The binder covers one face of its target, a stretch of neighboring strands rich in phenylalanine, glycine and alanine, together with a nearby helix. The target is a porin domain-containing protein from Pseudovibrio; porins are barrel-shaped proteins that form channels through outer membranes.

Target sequence: MPRTKLRTTASAFALLAAVSLPSLAFAQTPNARIAGGFGALDGDLLGLLSANYVAYLHNGFAAQFDANVGGETDYGFVGGTARLGFRQYDAGYFGLVASGSHINRPDGEIGFVGAEGQMHFGPISLDGMIGAQVFDDDGDIVGALDVSYYMTQNLRFYGGYRYIRGDDIYAAGFELRPGSFGEQGFALFGDARLRDTDDTTFLVGGRLSLSGNRTLMQENRNDYVNRNYILDELISE

The starting binder is a small protein of three helices.

Starting binder: DFDLDDFDFDDLFGFGLEFFDPDTQKLFRKFLKQFKEAAKSGNSKESFLALRKAFVDLMATFAKSKADDDDDDKKKKKR

Here is the predicted structure of the unmutated complex.
């Protein structure tokens, strides 16, 4: 029981680390970004900090590592995600993902592994994920589907669905890279979520991407996978 | 030498595959196979299209499984 959760999670991170080591000479300069936001979870003030790091491997592959920490008064979470995937510029991305986190709503440890993909069709992107998670010793399947629309290269709206720990979660949001700060890699975001019919979450915040001058659509399609599995776990019960 | 065959994917996905039905397990393993093929073949349109098909088939079985569960529940309750 405990071994399947911890051993699988440790093996996933060891696998991703081992794949990354032989690529000390990256195909291009690695990218990083950080974000911070605040909002509410079921009426309580919520804060979140995030960081993403991408290493570009050869043959169209990239590795991504995410860290997230957040919470409110007595409720908190911390977690990390590792991804390895194959990306074809402006067409799509398909990869494997592993994540581990600690939450205290209820208090426990979460691990999951899965497959994820993106497909791009002009101003529209489709994102999907399917996998399995274990919360302490209880396991279940997880799934997600999102649709994004880029009204401009620097304005994205999205909506989607998750199935996590038996809950249906609906999400909608936006990202905007304003012109006065866009060349510096700054973006604004807003995200709202509804679990079943009752519990709500919203966040607003900012993100700073440390890479060069890119549009929001270029960043999201060529550099990063945006799905935040830790945030998905935060609203589920 | 970038070879994914040497990594223990059974440990990585062992706990996860137990929760899927047999059809979904088969499709997940097909996706893993196509992912390994892409690592060997490199960046090609053929590798991308094969991965896309495997992933779409995998996602479709998740959607079908939820729809069938709802229908089976209604039929059982009427009996």

What does each side have to offer? On the target, Phe61, Phe86, Phe94, Leu96 and Ile130 give greasy surface, Gly95, Gly117 and Gly128 leave room beside them, and Gln88 adds a polar spot. The binder answers largely with phenylalanines: Phe28, Phe31 and Phe35 on helix 2, and Phe48, Phe55 and Phe62 on helix 3. Everything here, structures and verdicts alike, is inferred from computed models; nobody has measured any of it.

### Positions 39, 55 and 62

Problem: Take A39W, F55N and F62I together. In the binder, Ala39 has no steady contact, Phe55 packs on target Phe94, Ala115, Glu116, Gly117 and Gly128, and Phe62 on Ile130, Ile141, Gly143 and Tyr163. Is this variant predicted to bind the target worse than the starting design, our first running best?

Solution: No, about equally, so the starting design stays. Trp39 now packs on target Leu57 and Phe61. Asn55 keeps Phe94 and its side chain hydrogen-bonds to the backbone of Glu116, while Ile62 touches Ile130 and Leu145. Perhaps the large new aromatic ring offsets what the smaller side chains give up.

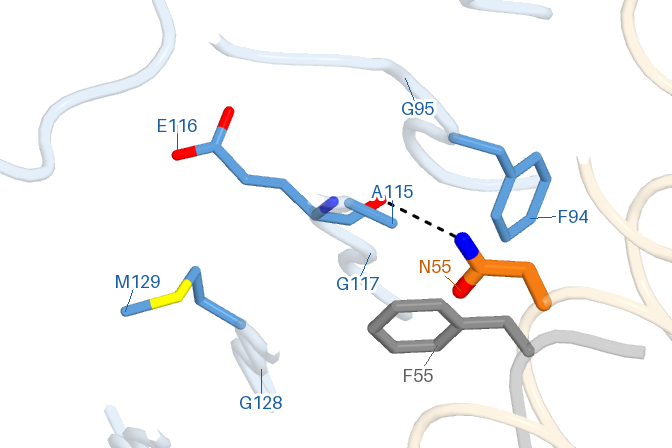
Close-up of F55N, with the old side chain in gray, the new one in orange and target residues, including Phe94, Glu116 and Gly128, in blue. In every panel, a dashed line is a polar contact in that particular model; the description keeps to bonds found in a majority of the models.

### Positions 7, 15 and 48

Problem: Now F7Y, F15Y and F48L. Phe7 has no steady contact, Phe15 packs on target Val113 and Val134, and Phe48 on Gln88, Ala91, Gly92 and Phe94. Do these mutations leave the predicted affinity of the binder intact?

Solution: Yes, it is roughly intact, and the running best is unchanged. Tyr15 loses its steady contacts and Tyr7 gains none, but Leu48 keeps all of Phe48's partners and adds Phe86. Leucine is still bulky and greasy, which probably suits this patch.

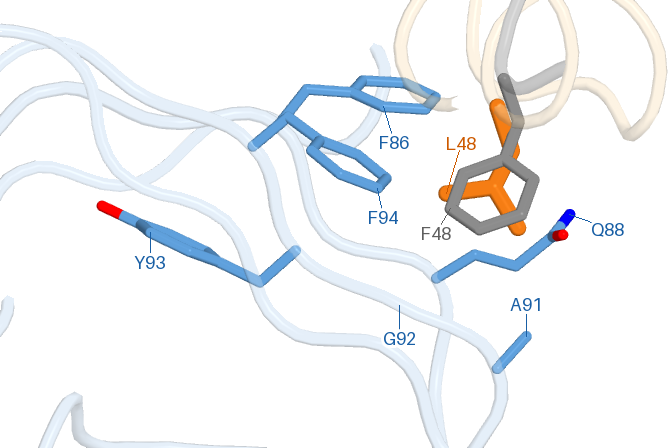
Close-up of F48L beside target residues Phe86, Gln88, Ala91, Gly92 and Phe94.

### Positions 59 and 66

Problem: Consider M59Y with K66W. Met59 packs on target Gly128, Met129 and Ile130; Lys66 only brushes Tyr161, Tyr163 and Asp168. Is the variant predicted to be worse at binding than the running best?

Solution: No, the two are comparable, and neither mutation is kept. Tyr59 holds the same three residues and adds a side-chain hydrogen bond to the backbone of Ala144. Trp66 packs on Ile141 and Tyr163. Yet Phe15, Phe55 and Phe62 each lose a contact, which may cancel the gains.

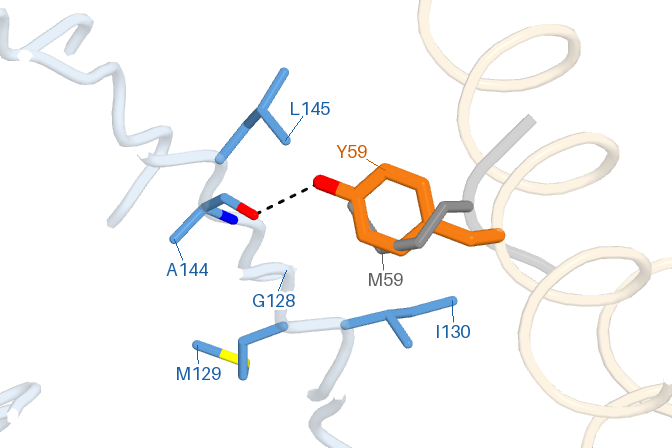
Close-up of M59Y beside target residues Gly128, Met129, Ile130 and Ala144.

### Positions 28 and 31

Problem: Helix 2 comes next, with F28I and F31A. Phe28 packs on target Gly114 and Ala115, and Phe31 on Phe94, Gly95, Leu96 and Ala115. Is this variant predicted to bind the target worse?

Solution: Yes, far worse, so the running best stands. Neither Ile28 nor Ala31 has a steady contact with the target. Both replacements are smaller and lack an aromatic ring, so the likely cause is lost greasy surface, though the pair cannot tell us which change costs more.

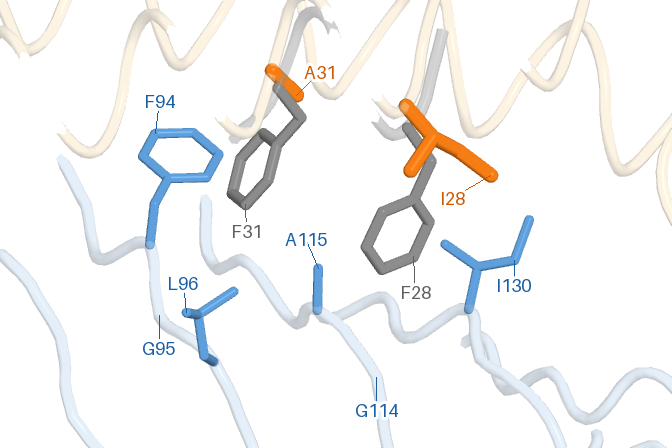
Close-up of F28I and F31A beside target residues Phe94, Gly95, Leu96, Gly114 and Ala115.

### Positions 35 and 55

Problem: What of F35Y and F55I? Phe35 packs on target Phe61, Leu84, Gly85, Gly95 and Leu96; Phe55 covers Phe94, Ala115, Glu116, Gly117 and Gly128. Does the predicted affinity survive intact?

Solution: No, it drops heavily, and both mutations are set aside. The model finds no placement it can trust, so there are no new contacts to read. One possible reason is that tyrosine brings a polar hydroxyl into a greasy pocket, but F55I may be just as responsible.

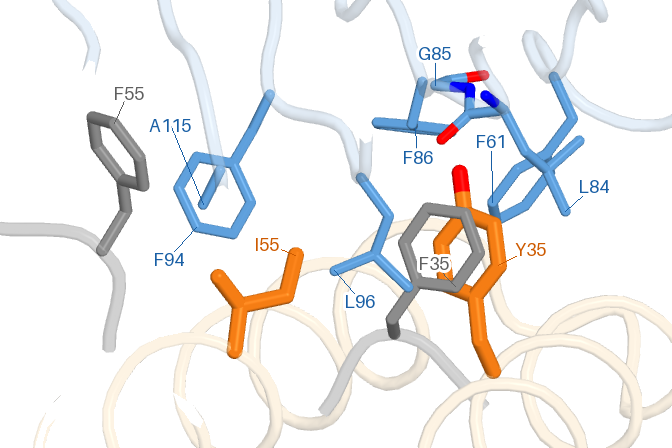
Close-up of F35Y and F55I beside target residues Phe61, Leu84, Phe94, Leu96 and Ala115.

### Positions 11 and 43

Problem: Try D11S and N43Y. Asp11 has no steady contact. Asn43 packs on target Asn59 and Phe86 and hydrogen-bonds to Gln88. Is the variant predicted to be worse than the running best?

Solution: No, they come out about level, and the running best remains. Ser11 is as idle as Asp11. Tyr43 lets go of Asn59 and Phe86 but still packs on Gln88 and hydrogen-bonds to it. Keeping that polar link may be what matters.

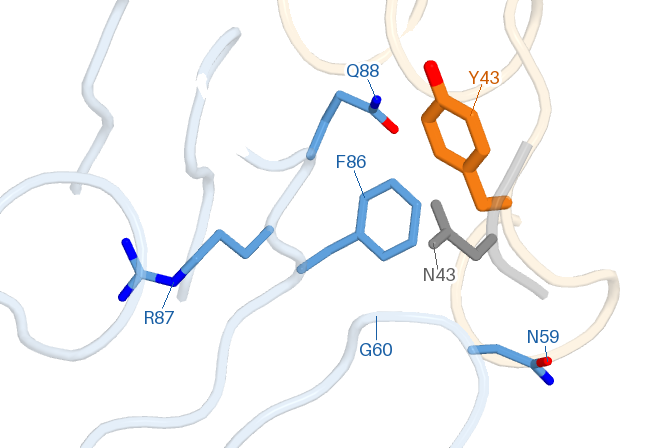
Close-up of N43Y beside target residues Asn59, Phe86 and Gln88.

### Positions 13, 43 and 59

Problem: Here are F13W, N43Q and M59A. Phe13 packs on target Leu96, Val113 and Gly114; Asn43 and Met59 have the contacts already described. Is this variant predicted to bind the target worse?

Solution: No, about equally, and nothing is carried forward. Trp13 packs on Leu96, Val97 and Gly114. Gln43 packs on Gly60 and Phe86, and its side chain hydrogen-bonds to the backbone of Arg87. Ala59 merely grazes Ile130. Glutamine, like asparagine, is polar, which probably helps it stay engaged here.

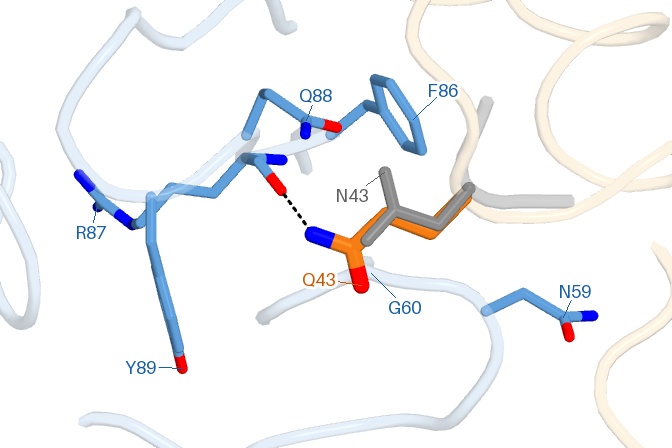
Close-up of N43Q beside target residues Asn59, Gly60, Phe86, Arg87 and Gln88.

### Positions 12, 45 and 48

Problem: Now L12D, K45D and F48M. Leu12 grazes target Val113, Lys45 grazes Gln88, and Phe48 packs on Gln88, Ala91, Gly92 and Phe94. Do these leave the predicted affinity intact?

Solution: Yes, more or less, and the starting design is still the running best. Asp12 has only glancing contacts, Asp45 hydrogen-bonds to Gln88, and Met48 packs on Phe86, Gln88, Gly92 and Phe94. Like leucine, methionine is large and greasy enough to cover this patch.

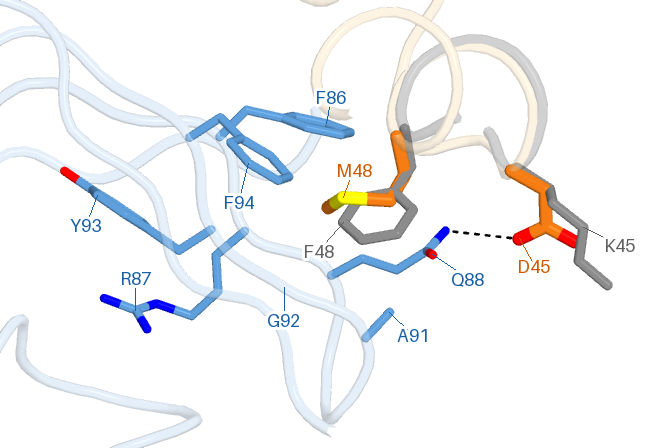
Close-up of K45D and F48M beside target residues Phe86, Gln88, Gly92 and Phe94.

### Positions 16 and 51

Problem: Take G16T and L51G. Gly16 barely meets target Ala132, while Leu51 packs on Phe86 and Phe94. Is the variant predicted to be worse at binding than the running best?

Solution: No, it is better, and both mutations are carried forward. Thr16 packs on Gly131 and Ala132, while Gly51 only grazes Phe94. Elsewhere, Phe19 gains Ala132 and the backbone of Asn43 hydrogen-bonds to Gln88. Threonine's extra size plausibly helps; why losing Leu51 does no visible harm is less clear.

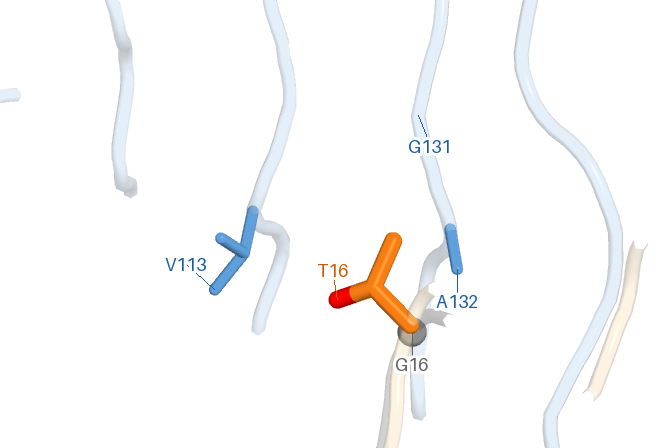
Close-up of G16T beside target residues Val113, Gly131 and Ala132.

### Positions 28 and 55

Problem: On this new running best, consider F28A and F55Q. Phe28 packs on target Gly114 and Ala115, and Phe55 on Ala115, Glu116, Gly117 and Gly128. Is this variant predicted to bind the target worse?

Solution: Yes, far worse, and neither mutation is kept. No dependable placement emerges, so new contacts cannot be judged. Two aromatic side chains vanish at once, one for a small residue and one for a polar one, and the loss of greasy surface is a reasonable suspect.

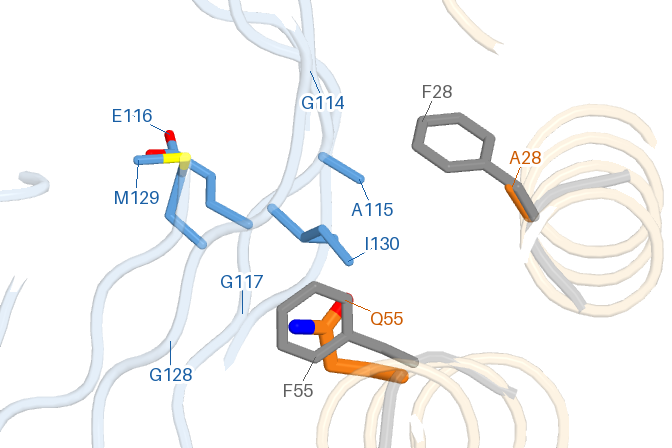
Close-up of F28A and F55Q, the variant laid onto the earlier design's pose, beside target residues Gly114, Ala115, Glu116, Gly117 and Gly128.

### Positions 28 and 58

Problem: Would F28I fare differently beside L58A? Phe28 sits on target Gly114 and Ala115, and Leu58 packs on Ile130. Do these leave the predicted affinity intact?

Solution: No, it falls sharply, and the running best holds. Ile28 and Ala58 both merely graze Ile130, and Met59 also loses Gly128 and Met129. Again the side chains shrink and greasy contact goes with them, though the two effects cannot be separated.

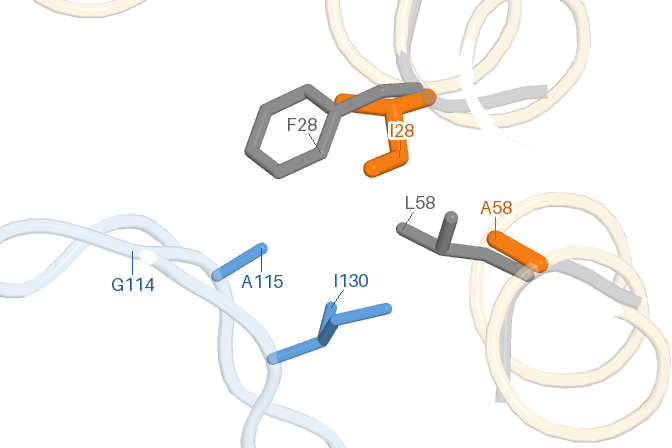
Close-up of F28I and L58A beside target residues Gly114, Ala115 and Ile130.

### Positions 43 and 59

Problem: Next, N43A and M59P. The side chain of Asn43 now hydrogen-bonds to the backbone of target Asn59 and Arg87, and its own backbone bonds to Gln88. Met59 packs on Gly128, Met129 and Ile130. Is the variant predicted to be worse than the running best?

Solution: Yes, much worse, and both mutations are dropped. The model settles on no reliable pose. Alanine cannot make asparagine's side-chain hydrogen bonds, and proline tends to disrupt a helix; either could be to blame.

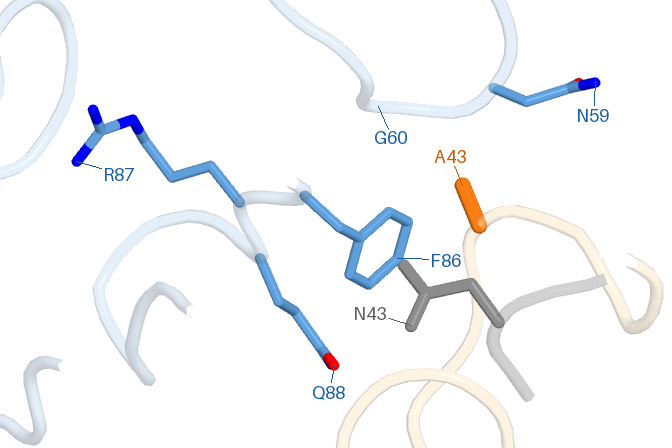
Close-up of N43A beside target residues Asn59, Phe86, Arg87 and Gln88.

### Positions 55 and 59

Problem: What about F55K with M59Q? Phe55 packs on target Ala115, Glu116, Gly117 and Gly128, next to Met59 on Gly128, Met129 and Ile130. Is this variant predicted to bind the target worse?

Solution: Yes, far worse, so the running best stays put. Once more no trustworthy placement appears. Two greasy side chains become a charged one and a polar one, which probably suits a largely nonpolar patch poorly.

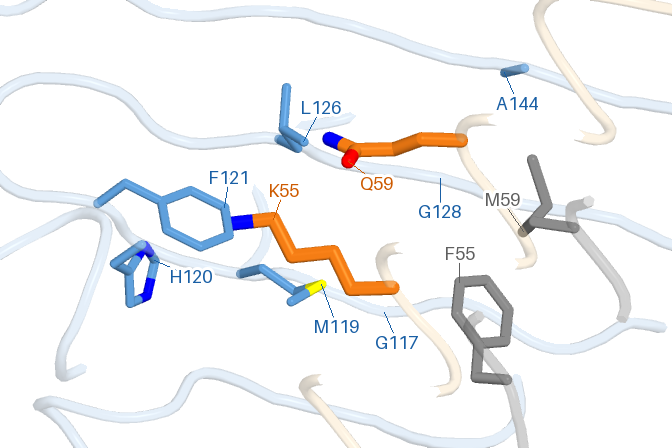
Close-up of F55K and M59Q, the variant laid onto the earlier design's pose, beside target residues Gly117, Met119, Gly128 and Ala144.

### Positions 18, 19 and 68

Problem: Consider E18D, F19L and D68K. Glu18 and Asp68 have no steady contact; Phe19 packs on target Ala132, Gly139 and Asp140. Do these leave the predicted affinity intact?

Solution: No, it actually increases, and all three join the running best. Leu19 keeps all of Phe19's partners, and positions 18 and 68 still touch nothing steadily. Phe7 and Phe9 gain Leu15 on the target's helix, and Leu12 gains Ser11, while Phe13, Phe31 and Phe35 each lose a contact. The contacts do not show which mutation matters.

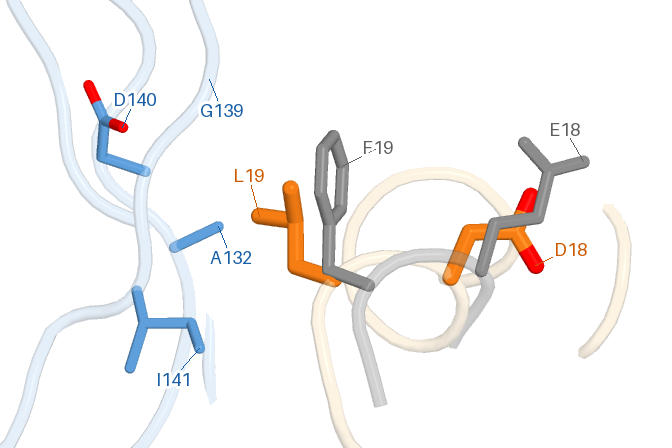
Close-up of E18D and F19L, the old binder laid onto the new pose, beside target residues Ala132, Gly139, Asp140 and Ile141.

### Positions 7 and 52

Problem: Now F7M and R52I. Phe7 packs on target Leu15; Arg52 packs on Met119 and its side chain hydrogen-bonds to the backbone of Ala91. Is the variant predicted to be worse at binding than the running best?

Solution: Yes, far worse, and neither mutation is adopted. The pose cannot be trusted. Isoleucine has no polar group with which to replace arginine's hydrogen bond, a likely part of the loss, but F7M may contribute too.

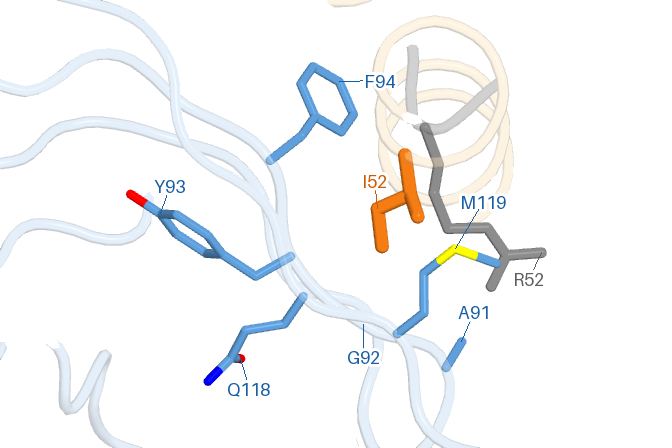
Close-up of R52I, the variant laid onto the earlier design's pose, beside target residues Ala91, Phe94 and Met119.

### Positions 44 and 59

Problem: Finally, S44P and M59A. Ser44 grazes target Gln88, and Met59 packs on Gly128, Met129 and Ile130. Is this variant predicted to bind the target worse?

Solution: Yes, worse, and the running best survives. Pro44 packs on Asn59, but Ala59 only grazes Ile130. The pose shifts, and Phe7 and Phe9 lose Leu15. Alanine's smaller size may weaken the grip at position 59, yet M59A came out level in earlier company, so S44P may matter as well.

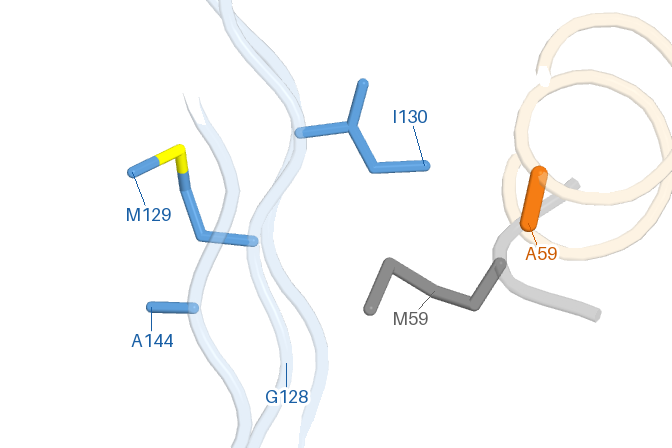
Close-up of M59A beside target residues Gly128, Met129, Ile130 and Ala144.

### What the surface asks for

The best design overall is therefore the starting binder plus G16T, L51G, E18D, F19L and D68K, predicted to bind better than the start.

Final binder: DFDLDDFDFDDLFGFTLDLFDPDTQKLFRKFLKQFKEAAKSGNSKESFLAGRKAFVDLMATFAKSKAKDDDDDKKKKKR

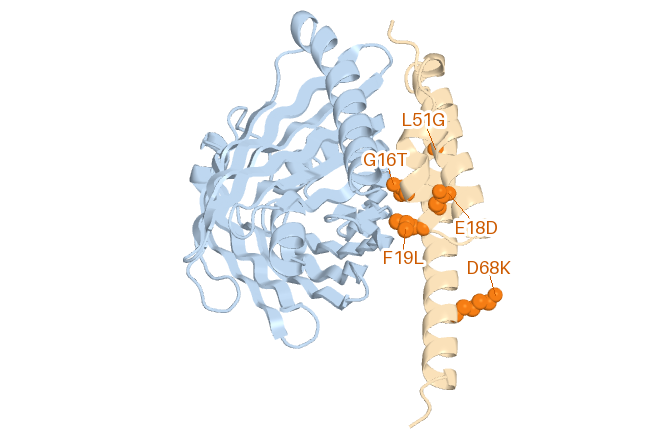
The whole final complex, with the target in pale blue, the binder in pale orange and the side chains that differ from the start as orange spheres.

So what does this target want? Above all, the predictions favor aromatic surface from helix 2. Phe28 faces target Gly114 and Ala115, and each variant that replaces it with isoleucine or alanine does far worse, always with a second mutation present. Phe31 and Phe35, near Phe94, Gly95 and Leu96, look worth keeping too, on the thinner evidence of one paired test each.

On helix 3, position 48 needs bulk and grease rather than a ring, since leucine and methionine both hold level. Phe55 is the safer choice at its position: isoleucine, glutamine and lysine all appear in heavy losses, though asparagine appears in a variant that holds level. Position 59 is less settled. Methionine or tyrosine serves, alanine gives mixed results, and proline and glutamine appear only in heavy losses.

Polar partners have their place. Position 43 favors a side chain that can hydrogen-bond near Arg87 and Gln88, as asparagine, glutamine and tyrosine can, and Arg52 seems worth keeping for its bond to the backbone of Ala91. Near Ala132, Thr16 and Leu19 fit well, each within a group of mutations that improves the prediction.

What should be avoided? The predictions warn against shrinking the helix 2 aromatics, putting lysine or glutamine at position 55, and stripping the polar group from position 43. Because nearly every lesson comes from mutations made together, each is best taken as a strong hint, to be tested one change at a time.